# Mutating a minibinder against a Bacillales restriction endonuclease

The target was a restriction endonuclease from Bacillales, possibly a single domain of it.

Target sequence: MRKSGMERFLVKGAETDLNLLEFWQWNQSDLLSNALRGTLAEFIVAKAVNAINRVRIEWDAYDLVTPSGIKIEVKSAAYVQSWAQTKNSIISFGIAPAKGWEASTNTYAAETMRSADVYVFCLLHEQDRSVVNPLNLDQWEFLVLSTEQMNREKRNQKTIGLNSLLKMKPVRIGFLGLDVAVQEVMTG

Starting binder: GVSQETLDYIRELLRGRNGDEDFYNQLQDHLRQFDDDDLDAALDAVIDVYEQYYGEDFDYEGPNR

This is the structural model for those sequences.
Amino acid sequence: MRKSGMERFLVKGAETDLNLLEFWQWNQSDLLSNALRGTLAEFIVAKAVNAINRVRIEWDAYDLVTPSGIKIEVKSAAYVQSWAQTKNSIISFGIAPAKGWEASTNTYAAETMRSADVYVFCLLHEQDRSVVNPLNLDQWEFLVLSTEQMNREKRNQKTIGLNSLLKMKPVRIGFLGLDVAVQEVMTG
Amino acid sequence: GVSQETLDYIRELLRGRNGDEDFYNQLQDHLRQFDDDDLDAALDAVIDVYEQYYGEDFDYEGPNR
């Protein structure tokens, strides 16, 4: 069930002047923090592909589902972080197959697997801290690969650096072309 | 393949890790020494050593605590 943000905190059964939106603003204003930027990237992709997931759910085997049923895993990285960096970050993404879910029943060896159909790697590519803005969709690039290609080329690899990812020749696209790119990777 | 000396350095660096910025800056500086495939191997090695040491996944995106 989706909250509006206008729901109030209660004390002894009575509504206070505090509402959920104030908590969100307090907790979720630093869009460069690692956890929140990752969640923001999921939201950006969700809107780009018109995902049917109306509320983010932790612990799902994949992040998003498109209206046509394409399951998407979203990864994000940024050069500029919220913490005091001496130099901009090396770009890497986690690509490990997940444990604990099986297409077959048995497993611990249990086949760790990549449950999504498509990976969307979101790079916040602005490198100048004075102008970085995660809400500026022109500062994001999306790198799209099928899970089939990921399994073929990087079966058990846990992380991938940017140059290695680019050598896989992903579809590289901006926000407005992302939906088409996701669909094209599925037919290729 | 990463060398045993690289693995030992990663282990020593992670031994003092509590999510501080100095740890992340040192790790990033060390990783800059690797190119393409060697970087991928080093990144995986950090994940493996961290999981062995702390029993949880390592987050390359920086301190969250």

All structures and outcomes here were computed by a prediction model rather than measured, and real binding may differ.

## 1. D44Y

D44, in the binder's third helix, hydrogen-bonded to the target's backbone at K158 and T159 and to the T159 side chain. With tyrosine there, predicted affinity fell sharply. The mutant could not be placed reliably on the target, perhaps because a bulky ring cannot reproduce aspartate's compact hydrogen bonding.

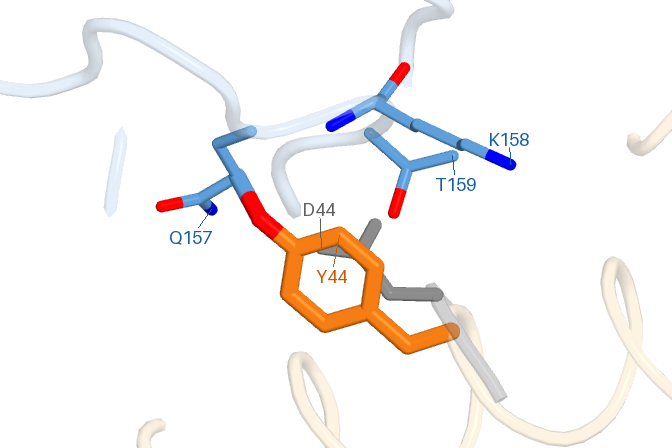
D44Y near target Q157, K158 and T159, with the old side chain gray, the new one orange and target residues blue. In every panel, a dashed line is a polar contact in that particular model; the text counts only contacts that most of the models share.

## 2. E61Q + N64Q

In the binder's C-terminal loop, E61 formed a salt bridge with target R37 and contacted N34 and W83, while binder N64 had no steady partner. Predicted affinity rose, and this mutant became the working design. Q61 hydrogen-bonded to target R37, Q81 and the S92 backbone and lay against N34 and A77, whereas Q64 only grazed the target. That suggests Q61 mattered more, though neither mutation was tested alone.

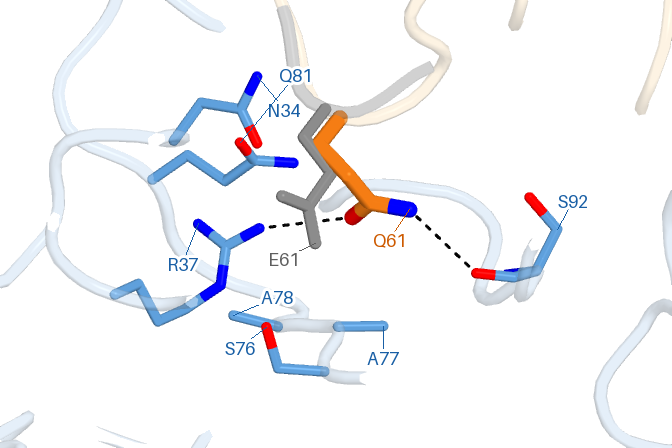
E61Q among target N34, R37, A77, Q81 and S92.

## 3. D36Q

Binder loop residue D36 paired with target K167 and bonded through its own backbone to S164. The neutral amide was predicted to be harmful. Q36 turned to target N163 instead. Losing the charge probably cost more than this returned, even though binder D37 took up a salt bridge with K167.

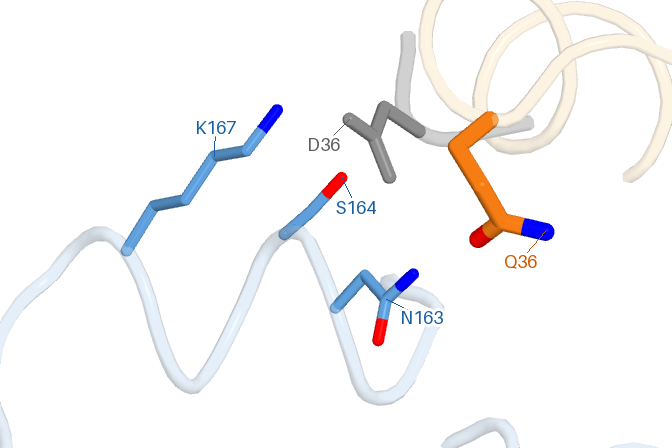
D36Q beside target N163, S164 and K167.

## 4. D40Q

From the binder's third helix, D40 hydrogen-bonded to target Q157, S164 and the G161 backbone, and rested on I160. Glutamine lowered predicted affinity. It kept the S164 and G161 bonds and reached the T159 backbone, but lost Q157 and I160. The shorter, charged aspartate seemed a better match for these hydrogen-bond donors.

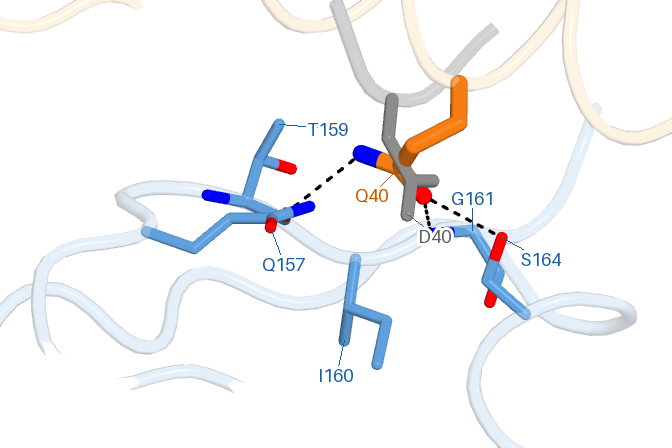
D40Q with target Q157, T159, I160, G161 and S164.

## 5. R32L + L43Q

R32, in the binder's second helix, lay against target K87 and I90 and bonded to the N88 backbone. Binder L43, in the third helix, rested on target S92 and T159. Together the mutations caused a large fall in predicted affinity. L32 kept only I90, and Q43 hydrogen-bonded to S92. Removing a positive charge near K87 apparently did not offset the lost contacts, but the two effects could not be separated.

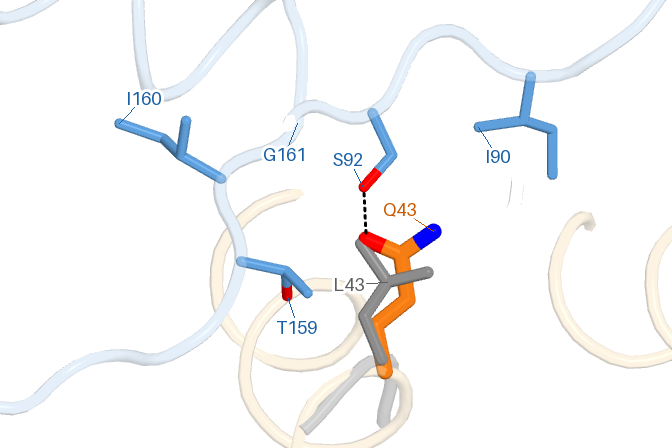
L43Q near target I90, S92 and T159.

## 6. Q64S

Near the binder's end, Q64 brushed target N34 and A35. Serine was predicted to be harmless but no better, so glutamine stayed. S64 made no lasting contact, consistent with a peripheral position.

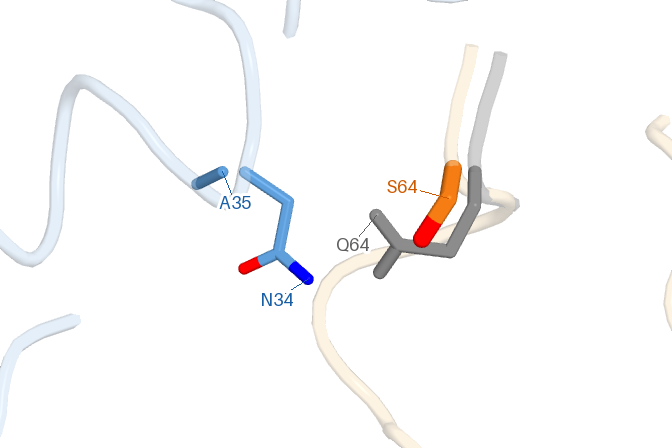
Q64S beside target N34 and A35.

## 7. L43K + G62Y

Binder L43 sat against target S92 and T159, while binder loop residue G62 skimmed target N34, Q81 and W83. Predicted affinity dropped steeply. No dependable complex emerged to explain why, though burying a charge and crowding the loop were both plausible causes.

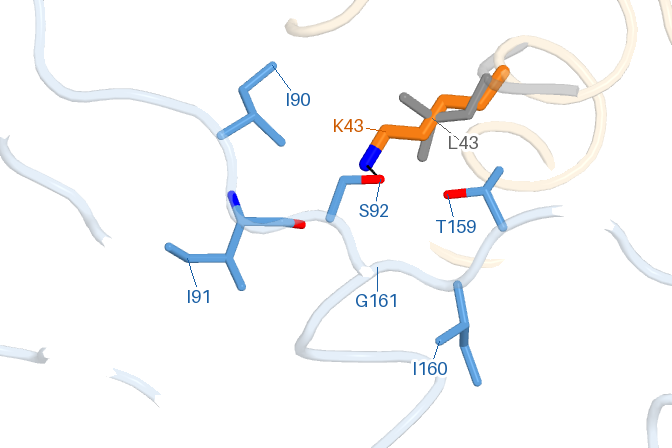
L43K among target I90, S92, T159 and I160.

## 8. L43V

Valine shortened the binder side chain that faced target S92 and T159 while keeping it nonpolar. The mutation was predicted to be helpful and joined the working design. V43 retained T159, binder L39 reached target I90, and binder Y60 settled onto target S92 and bonded to the I90 backbone. The smaller residue may have made room for its neighbors.

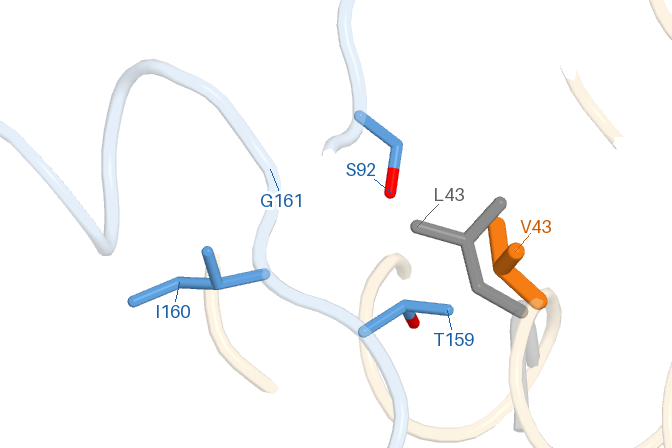
L43V with target S92, T159, I160 and G161.

## 9. G19P

G19 lay in the loop before the binder's second helix, without steady target contact. Predicted affinity rose, and proline was carried forward. The contacts did not change and so offered no explanation. Proline may have stiffened the loop in a useful shape.

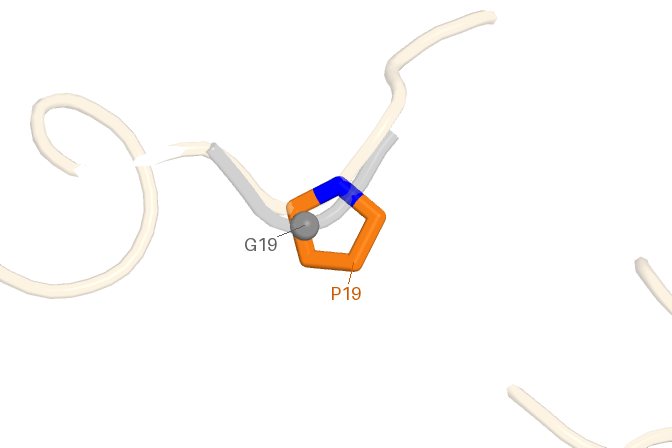
G19P, with no target residue close enough to draw.

## 10. D40M + D48R

Both mutations removed acids from the binder's third helix, where D40 bonded to target Q157, G161 and S164, and D48 paired with target K158. The combination was predicted to be very harmful, leaving no trustworthy binding pose. Methionine probably could not replace the hydrogen bonds, and arginine may have repelled K158.

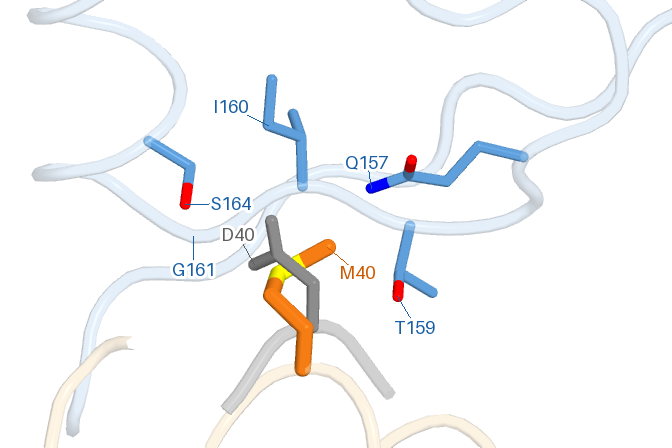
D40M near target Q157, G161 and S164.

## 11. E21V

E21, in the binder's second helix, leaned on target W83 and A84 and bonded to the A84 backbone. Valine left predicted affinity essentially unchanged and was not adopted. V21 touched both residues without the hydrogen bond, suggesting that packing mattered more than charge here.

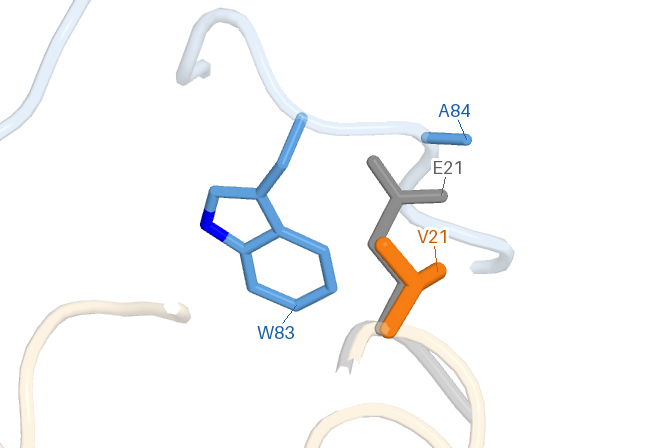
E21V beside target W83 and A84.

## 12. D40K + Y60F

Binder D40 bonded to target Q157, G161 and S164, while binder Y60 contacted target S92 and bonded to the I90 backbone. Predicted affinity fell far below that of the working design. K40 merely lay against Q157, and F60, lacking a hydroxyl, kept only S92. Lost hydrogen bonds at either position could account for the fall.

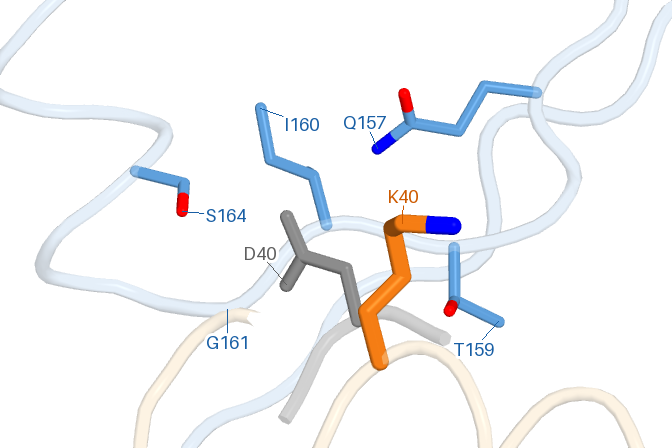
D40K among target Q157, I160, G161 and S164.

## 13. L31Y + D59Q

L31, in the binder's second helix, made glancing contact with target I90, and binder loop residue D59 hydrogen-bonded to target N34. A large loss of predicted affinity followed. Y31 gained nothing, while Q59 let go of N34 and binder Q61 lost its bond to target Q81. The loop may have loosened, or tyrosine may have fitted poorly within the binder.

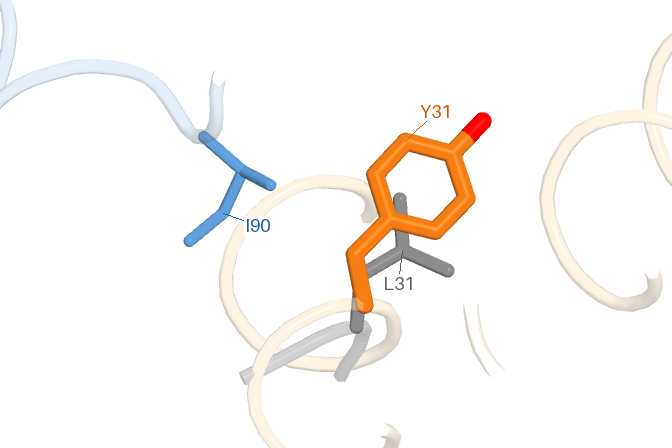
L31Y beside target I90.

## 14. E21D + V43L

This mutant shortened binder E21, against target W83 and A84, and restored leucine at binder V43, against target T159. Predicted affinity fell. D21 preserved glutamate's contacts, and L43 regained target S92, but binder L39 and Y60 lost those gained in mutant 8. That reversal made leucine the likelier cause.

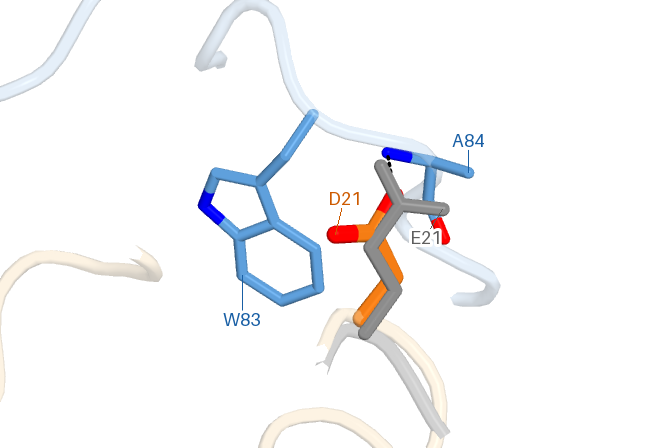
E21D with target W83 and A84.

## 15. I47P + Q61N

I47, in the binder's third helix, lightly touched target K158 and T159, while binder Q61 engaged target N34, A77, Q81 and S92. The pair was predicted to be strongly harmful. P47 only grazed T159, and N61 kept N34 but traded its other partners for target R37 and S76. Proline may have distorted the helix, and the shorter amide may have shifted the loop.

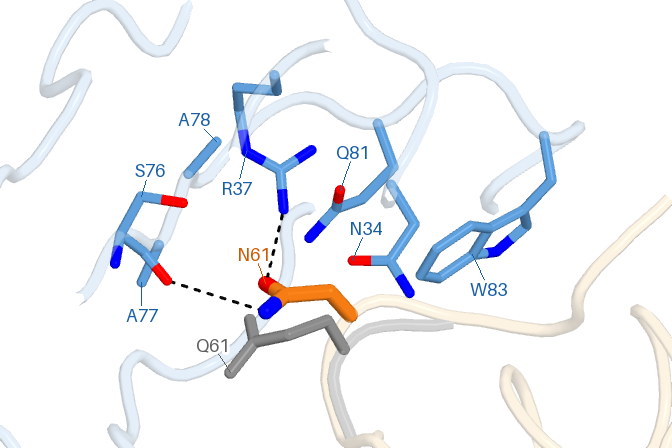
Q61N among target N34, R37, S76, A77 and Q81.

## 16. G62N + R65F

In the binder's tail, G62 brushed target N34 and W83, and R65 formed a salt bridge with target D30. Predicted affinity fell markedly. N62 bonded to target R37 and F65 moved onto W83, but the salt bridge vanished, and binder E21 and N25 lost contacts with target A84 and W83. The rearranged tail may have disturbed the second helix's seating.

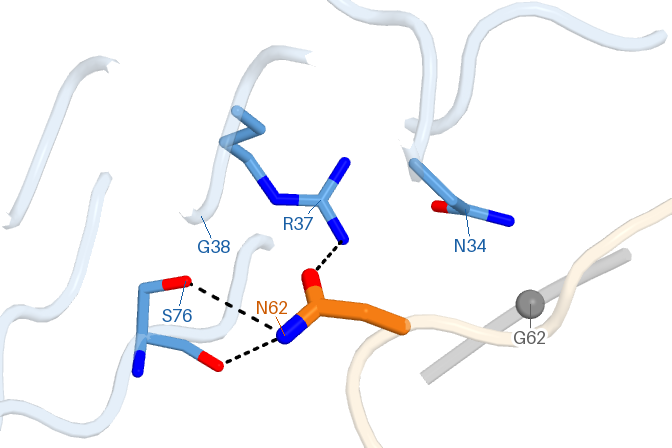
G62N near target N34, R37 and S76, with the old binder laid onto the new pose.

## 17. D37Y + R65K

D37, in the binder's third helix, scarcely reached target K154 and S164, while binder R65 paired with target D30. These mutations were predicted to be harmful. Neither new residue held a steady contact. Lysine seemed a poor substitute for arginine's broad charged group, although losing an acid near K154 may also have contributed.

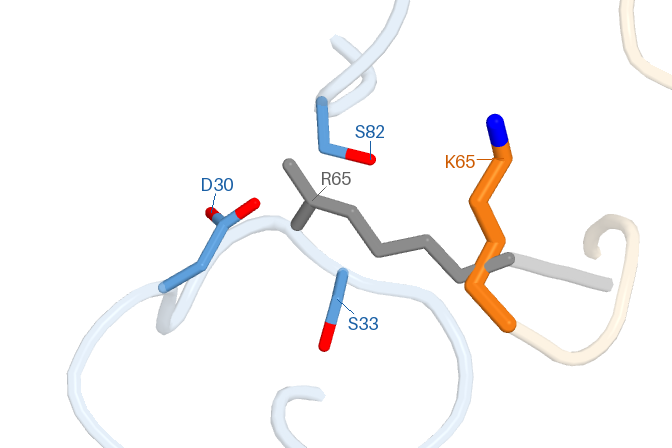
R65K near target D30, S33 and S82.

## What the predictions favored

The best design carried G19P + L43V + E61Q + N64Q. Its interface was modelled confidently, and its predicted affinity was far above that of the starting binder.

Final sequence: GVSQETLDYIRELLRGRNPDEDFYNQLQDHLRQFDDDDLDAAVDAVIDVYEQYYGEDFDYQGPQR

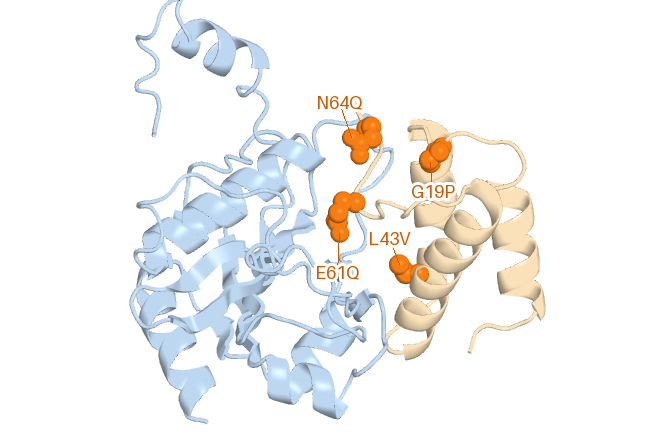
The final complex, with the target pale blue, the binder pale orange and the mutated side chains as orange spheres.

The predictions favored short acidic side chains facing the target's Q157 to K167 stretch. Binder D40 and D44 hydrogen-bonded to its backbone and side chains, while D36 and D48 paired with its lysines. Single mutations supported the importance of the first three. Among these acids, position 43 did best with a small nonpolar valine.

The binder's second helix covered the target from W83 to I90 through E21, Y24, N25, Q28 and R32. Only position 21 was varied alone there, and it tolerated valine. In the binder's loops, the predictions favored proline at 19 and, on evidence from paired mutations, D59, Y60, Q61, G62 and R65. Position 64 accepted glutamine or serine.

The predictions argued against neutralizing or enlarging the central aspartates. Less directly, they disfavored a polar or charged residue at 43, proline in the third helix, and larger residues at 62.